User: The target is a D-Ala-D-Ala dipeptidase from the Patescibacteria group, possibly just one domain, and the binder is a 63-residue minibinder.

Target: MSRKILSYQDLIQIEAGDNQEPLVSLNKIYPNIDCQYEKQDMKSIAGEEIYVRSSVAEKLNKVNLALKKINQDYRLKIVYGYRHPDIQKKYFDKRKKELTLQNPNLSPEQSKGLTHNFVAAPEVAGHVVGGAIDLTITSSQGDLDMGTMIGDFTDSDKIKTFAKNISQAQKENRQLLHDLMLKENFAPFYGEWWHFSYGDKEWAAFYGHQKSLYSILDFKK

Starting design: GSMGKVTEENMKATRDLYEEMKAKGKLTDNAKKLFEFVEEAVKEDDGNHVAFLLVLLRKILEQ

Modelled complex:
């Protein structure tokens, strides 16, 4: 199967489930995983702690252990997890406004679809349900060279997981993260090498489920 | 802030083009609004957001 980047239309068809798994603090449960917010937008909601659904935390620990077996100096570095739905909506609306200024002739549906490629629409986003994480691999020498920083949208082709315009070493580093995450049943988002999820609509569409495990949470620490 | 050297160089080049188009009377309302968003993102010290907006603004200005 091609490594398709799923669209808004692919995801909106997935029914939202709610298995009621709790959000847990990765920082507290698995201190051997490096957890460092790249943004301060969640500080008033979660402080410095990165939250995810409990099954997501357990899977991340398994990936981290598998990574250490490959190289004892490597560990996962998580830079984002749960995002409050108000923040997701704010980012989505702001990006849509920016894109509409540059693309003024798009229909409302086309504008939404285009915007989703940069910031997920809240109703299909994985971070707001506690299922998605943004991550890389780090070491005593710093973060592995992935070809871009997390969140560097200056070259949208280069941030795709299997971008052609990166070095062989960078491709191998991305492949390592990808394969370890998929072994634990995370779904990739092939538009962003750092983004993976479980139990959200992206995961359900990727693995062929009609229904997600998680629904939108209104959580504050 | 978080703006790198490449983004600062792109900012300067884009500002120069913006002023050139302004002097020629060729700025659209959308270009002006997008430039305001760039300035706002600079004040927020959000270098990745600035870099994204500069791509959009340059596309409008080069049309």
């Amino acid at each position: 199967m091609s490594r398709k980047i799923l669209s808004y239309q692919d995801l909106i068809q997935i029914e939202a489930g709610d298995n009621q798994e709790p959000l847990v603090s990765l920082n507290k449960i698995y201190p051997n995983i490096d957890c460092q917010y790249e943004k301060q937008d969640m500080k008033s909601i979660a402080g410095e702690e990165i939250y995810v659904r409990s099954s997501v935390a357990e899977k991340l620990n398994k990936v981290n252990l598998a990574l250490k077996k490959i190289n004892q100096d490597y560990r996962l570095k998580i830079v984002y997890g749960y995002r409050h739905p108000d923040i997701q909506k704010k980012y989505f609306d702001k990006r849509k406004k920016e894109l509409t200024l540059q693309n003024p002739n798009l229909s409302p549906e086309q504008s939404k679809g285009l915007t989703h490629n940069f910031v997920a629409a809240p109703e299909v986003a994985g971070h707001v349900v506690g299922g998605a994480i943004d991550l890389t691999i780090t070491s005593s020498q710093g973060d592995l060279d992935m070809g871009t920083m997390i969140g560097d949208f200056t070259d949208s082709d280069k941030i795709k997981t299997f971008a052609k315009n990166i070095s062989q070493a960078q491709k191998e580093n991305r492949q390592l993260l990808h394969d370890l995450m998929l072994k634990e049943n995370f779904a990739p988002f092939y538009g962003e090498w750092w983004h993976f999820s479980y139990g959200d609509k992206e995961w359900a569409a990727f693995y062929g489920h009609q229904k997600s495990l998680y629904s939108i949470l209104d959580f504050k620490k | 802030g978080s703006m790198g050297k490449v983004t600062e160089e792109n900012m300067k080049a884009t500002r120069d083009l913006y002023e050139e188009m302004k002097a020629k009377g060729k700025l659209t309302d959308n270009a002006k609004k997008l430039f305001e968003f760039v300035e706002e993102a600079v004040k927020e010290d959000d270098g990745n957001h600035v870099a994204f907006l500069l791509v959009l603004l340059r596309k409008i200005l080069e049309q």

Where is the site?

Expert: It centers on the target helix spanning K94 to Q102, with F118 and loop residues nearby. The binder presents its second and third helices. All structures here are computed, and every effect on binding is calculated rather than measured.

User: What does K33→E do in binder helix 2?

Expert: Predicted binding is improved. Both side chains rest against target L101, but glutamate adds a salt bridge to target K97, probably replacing repulsion with attraction. This design becomes the running best.

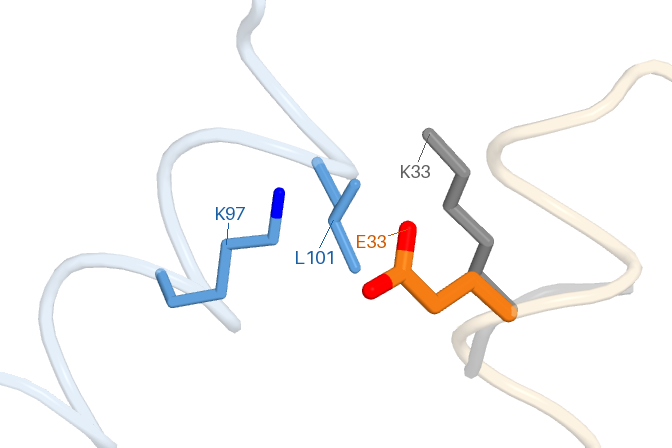
K33→E beside target K97 and L101, with the old side chain gray, the new orange and the target blue. Dashes in these pictures mark polar contacts in a single prediction; some don't hold up in repeat predictions, and the text doesn't count them.

User: And F52→I in helix 3?

Expert: A large predicted loss, with no reliable bound arrangement. F52 lies against target R95, L99 and F118, a patch that the shorter, branched isoleucine probably cannot cover. F52 stays.

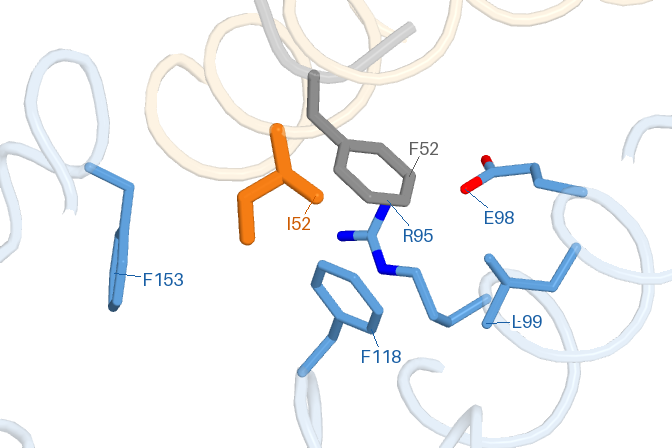
F52→I with target R95, L99 and F118.

User: What about N10→Q in helix 1 with A51→N in helix 3?

Expert: This design is expected to be a much stronger binder and becomes the running best. Position 10 makes no lasting contact either way. Unlike alanine, N51 grazes target T154, while binder F52 trades target L99 for F153. That shift may help, but neither substitution can be credited alone.

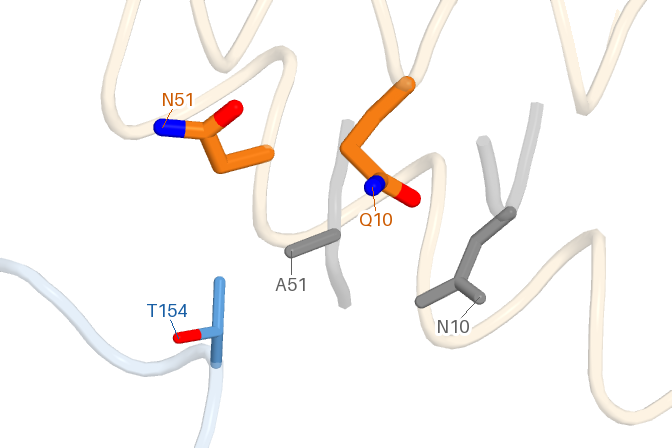
A51→N and N10→Q, with target T154.

User: How does N48→L with N51→D fare, both in helix 3?

Expert: Predicted binding is sharply reduced, and no dependable placement emerges. N48 hydrogen-bonds to the backbone of target I150 and touches G151. Leucine cannot make that bond, and aspartate brings negative charge toward the loop carrying target D152. Either could matter, and the pair is dropped.

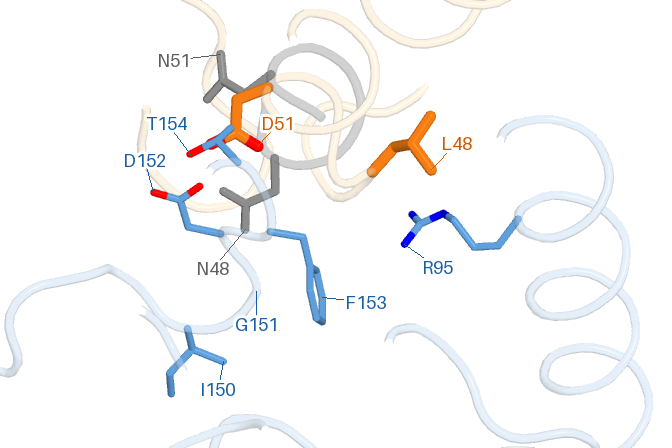
N48→L and N51→D laid onto the earlier design's pose, near target I150, G151, D152 and T154.

User: And D46→N, in the loop before helix 3?

Expert: The predicted loss is large, leaving the binding position uncertain. D46 only brushes target K39, but neutralizing it may remove a useful attraction to that lysine. Aspartate stays.

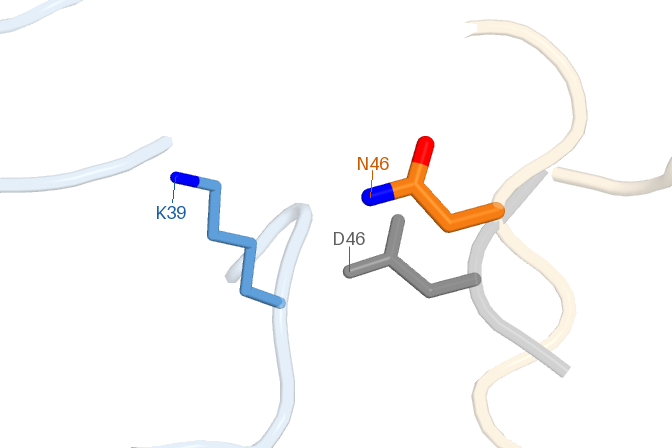
D46→N with target K39.

User: What does F52→L do?

Expert: It is expected to give a far weaker binder, with no convincing complex. F52 now contacts target R95, F118 and F153. Leucine, like isoleucine, is hydrophobic but lacks a flat ring, which this patch seems to need. F52 stays.

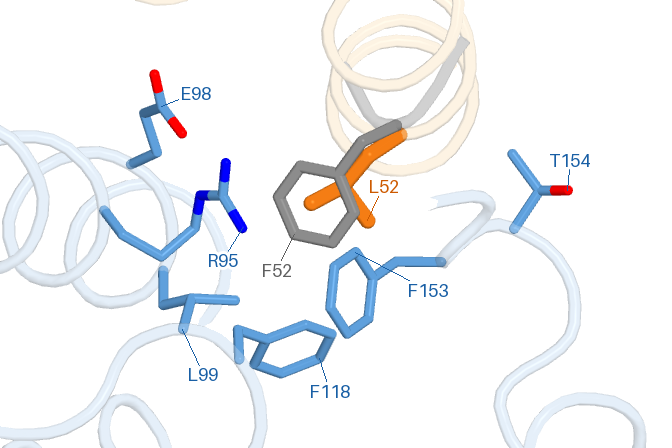
F52→L with target R95, F118 and F153.

User: And E9→K in helix 1?

Expert: A predicted gain, making this the running best. Neither residue has a lasting target contact. Elsewhere, binder Q63 gains a hydrogen bond to the backbone of target Q102, and binder L56 leaves target L99. The contacts don't reveal how the charge reversal helps.

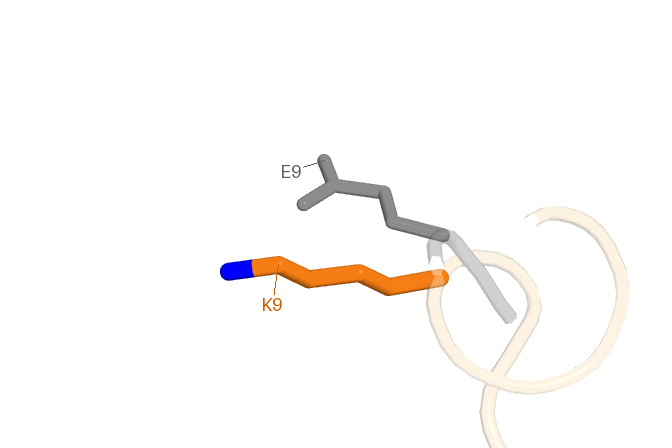
E9→K, with no target residue close enough to draw.

User: What about K59→R in helix 3?

Expert: Predicted binding is reduced, so K59 stays. Both residues lean on target Q102. Binder L56 regains target L99, but Q63 loses its backbone hydrogen bond, perhaps because the bulkier arginine tip disturbs this end of the interface.

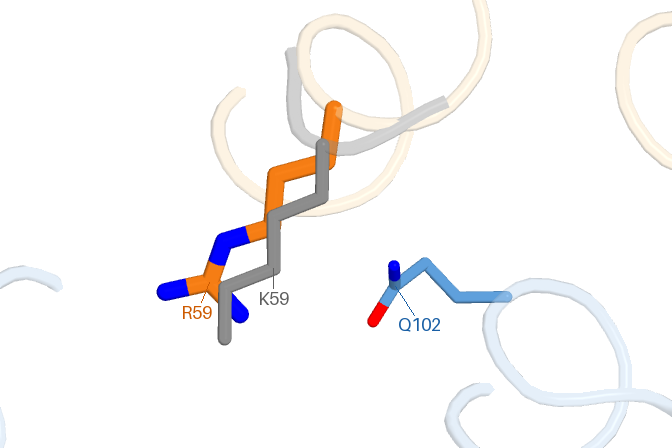
K59→R with target Q102.

User: And L34→Y in helix 2 with Q63→M at the C-terminus?

Expert: Together they bring a large predicted loss and are discarded. Y34 keeps leucine's contacts with target E98 and L101, reaches Q102 and hydrogen-bonds to the E98 backbone. M63 loses glutamine's bond to Q102. Binder E44 and H49 gain target K94 and F52 regains L99, but F37 loses K94, and L56 and K59 leave Q102. The ring may displace its neighbors, though the two effects aren't separated.

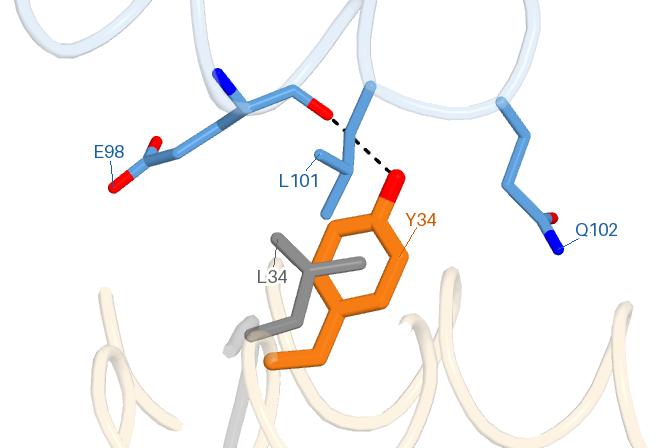
L34→Y with target E98, L101 and Q102.

User: How does N48→L do alone?

Expert: It is expected to give a stronger binder, and becomes the running best. Leucine gives up the hydrogen bond to target I150, keeps G151 and D152, and adds M149, while binder N51 leaves target T154. Hydrophobic contact with methionine probably outweighs the lost bond. This also points to N51→D as the likely problem in the earlier pair.

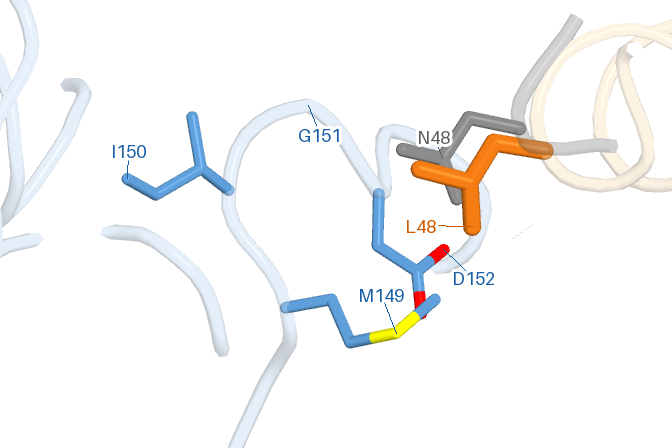
N48→L with target M149, I150, G151 and D152.

User: What about F37→L in helix 2 with F52→W?

Expert: Predicted binding is greatly reduced, so both phenylalanines stay. F37 spans target K94, K97, E98 and L101, whereas leucine only skims the last two. W52 keeps its predecessor's partners, adding target L99 and a hydrogen bond to E98. Meanwhile binder L34 loses E98, E40 its salt bridge to target K94, and Q63 its bond to Q102. Shrinking position 37 is a plausible cause, but tryptophan may contribute.

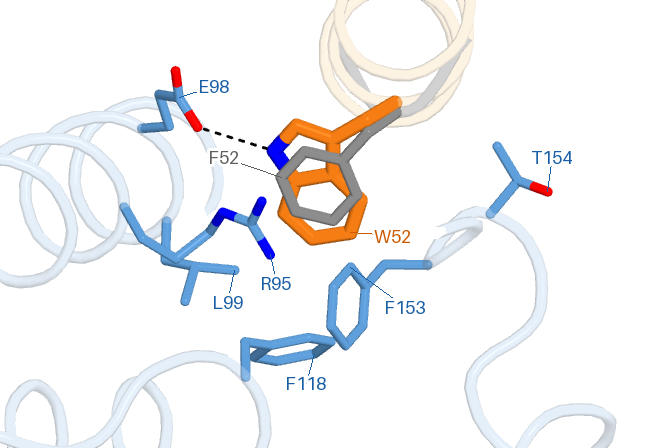
F52→W with target R95, E98, L99, F118 and F153.

User: And E33→Y with V55→E in helix 3?

Expert: The pair gives a large predicted loss and isn't kept. Tyrosine still touches target L101 but forfeits the K97 salt bridge. E55 contacts target T154 as valine does, while bringing charge toward the D152 loop. Either change could be responsible.

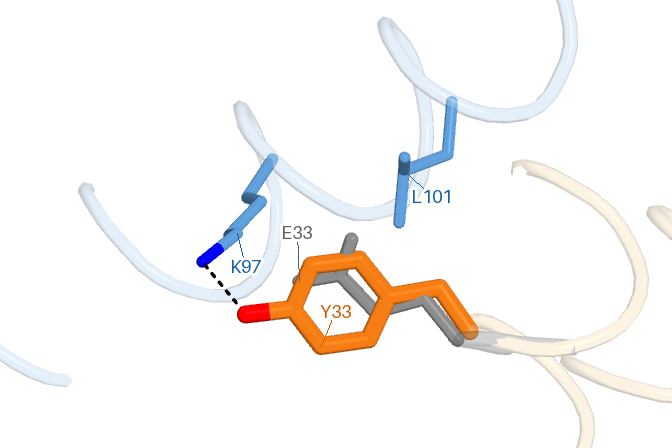
E33→Y with target K97 and L101.

User: What does Q63→R do?

Expert: Predicted binding is essentially unchanged. Arginine makes the same hydrogen bond to the backbone of target Q102, and its charge appears to add little. The running best keeps Q63.

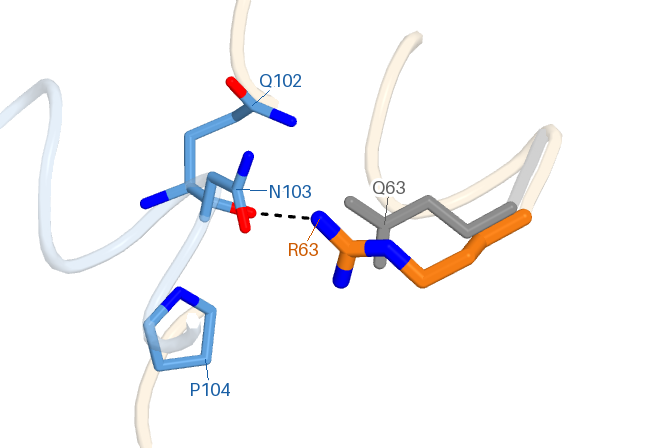
Q63→R with target Q102, N103 and P104.

User: And L34→F?

Expert: This design is expected to be a much weaker binder, with no trustworthy placement. L34 fits against target E98 and L101, and an aromatic ring may be too bulky there, consistent with the tyrosine design. Leucine stays.

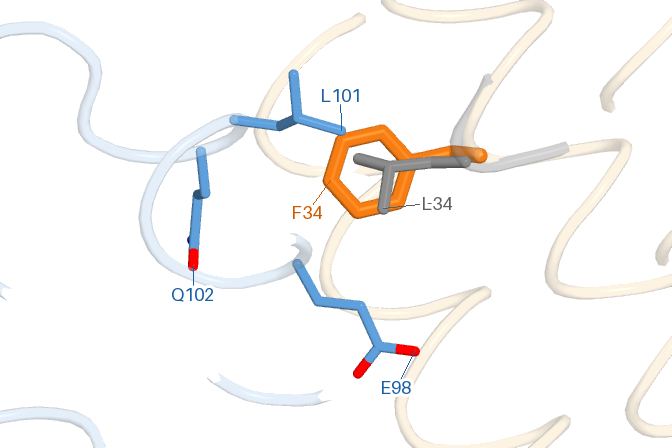
L34→F with target E98, L101 and Q102.

User: How about F37→Q?

Expert: The predicted loss is large, so F37 stays. Glutamine loses target K94 and only grazes K97, E98 and L101. Binder L34, E40 and Q63 lose the same contacts as in the design with L37. The broad ring, lying on the carbon stems of charged residues, probably steadies the surrounding interface.

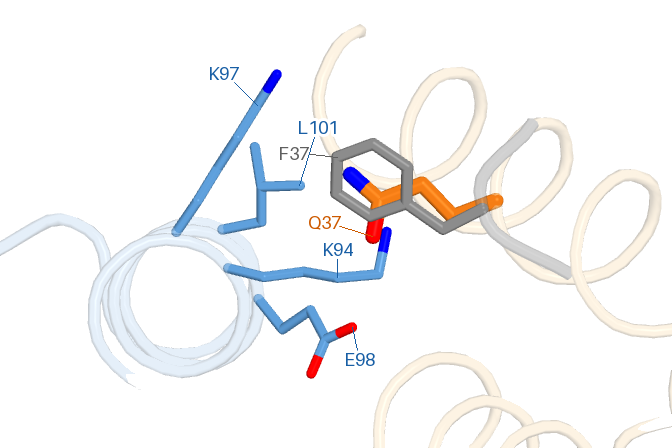
F37→Q with target K94, K97, E98 and L101.

User: And L48→F with L53→Y, both in helix 3?

Expert: Predicted binding is heavily reduced, without a credible complex, and both leucines stay. L48 sits against target M149, G151 and D152, and L53 against E98. Either larger ring could crowd the interface.

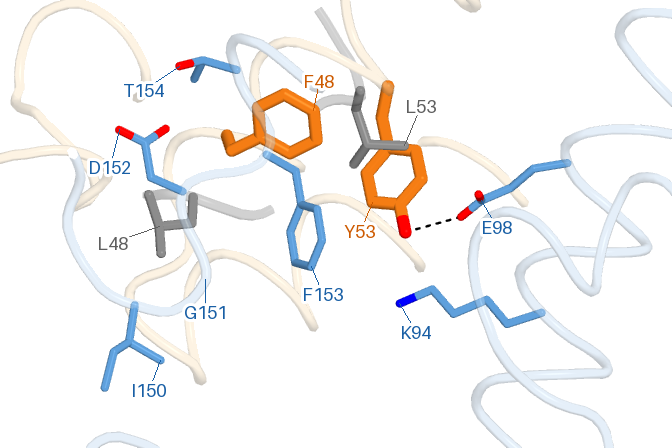
L48→F and L53→Y near target E98, G151 and D152.

User: What about L53→E?

Expert: It is expected to make a far weaker binder, with no settled binding position. Glutamate replaces leucine's nonpolar contact with target E98 by a like charge, probably causing repulsion. L53 stays.

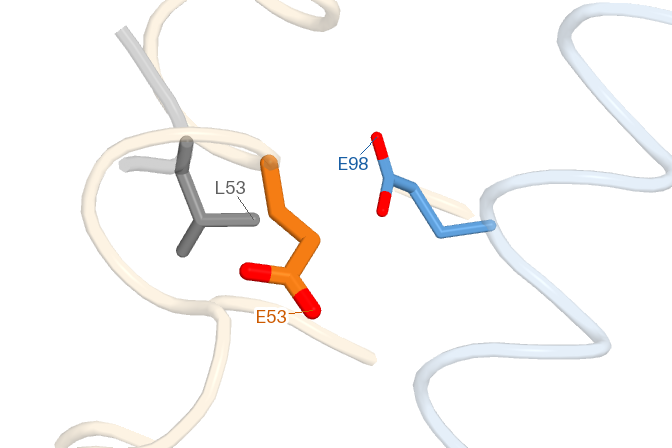
L53→E with target E98.

User: Which design is best overall?

Expert: The one carrying E9→K, N10→Q, K33→E, N48→L and A51→N. It is expected to be a much stronger binder than the start, with a confidently modelled interface.

Final design: GSMGKVTEKQMKATRDLYEEMKAKGKLTDNAKELFEFVEEAVKEDDGLHVNFLLVLLRKILEQ

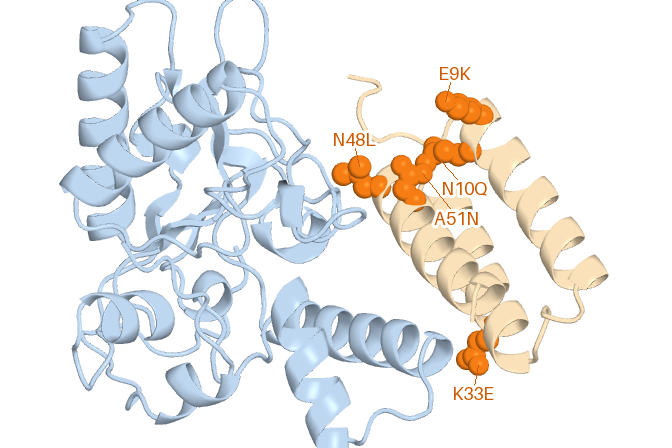
The final complex, with the target pale blue, the binder pale orange and side chains differing from the start as orange spheres.

User: What does this target want from a binder?

Expert: The predictions favor phenylalanine at binder position 37, along the target's K94 to L101 stretch, and at 52, against target R95, F118 and F153. They favor leucine at 34 and 53 beside target E98, and at 48 beside M149.

Around that core, acidic binder residues meet target lysines: E33 with K97, E40 with K94, and D46 with K39. Binder H49 hydrogen-bonds to target E98, while N30 and either glutamine or arginine at 63 bond to the backbone at L101 and Q102. K9 and the Q10 and N51 pair are also favored, for less clear reasons.

The predictions argue against smaller side chains at 37 or 52, a ring at 34, neutralizing D46, arginine at 59 and an acid at 53. Acids at 51 or 55 and rings at 48 or 53 are suspect too, though each appears only alongside another substitution.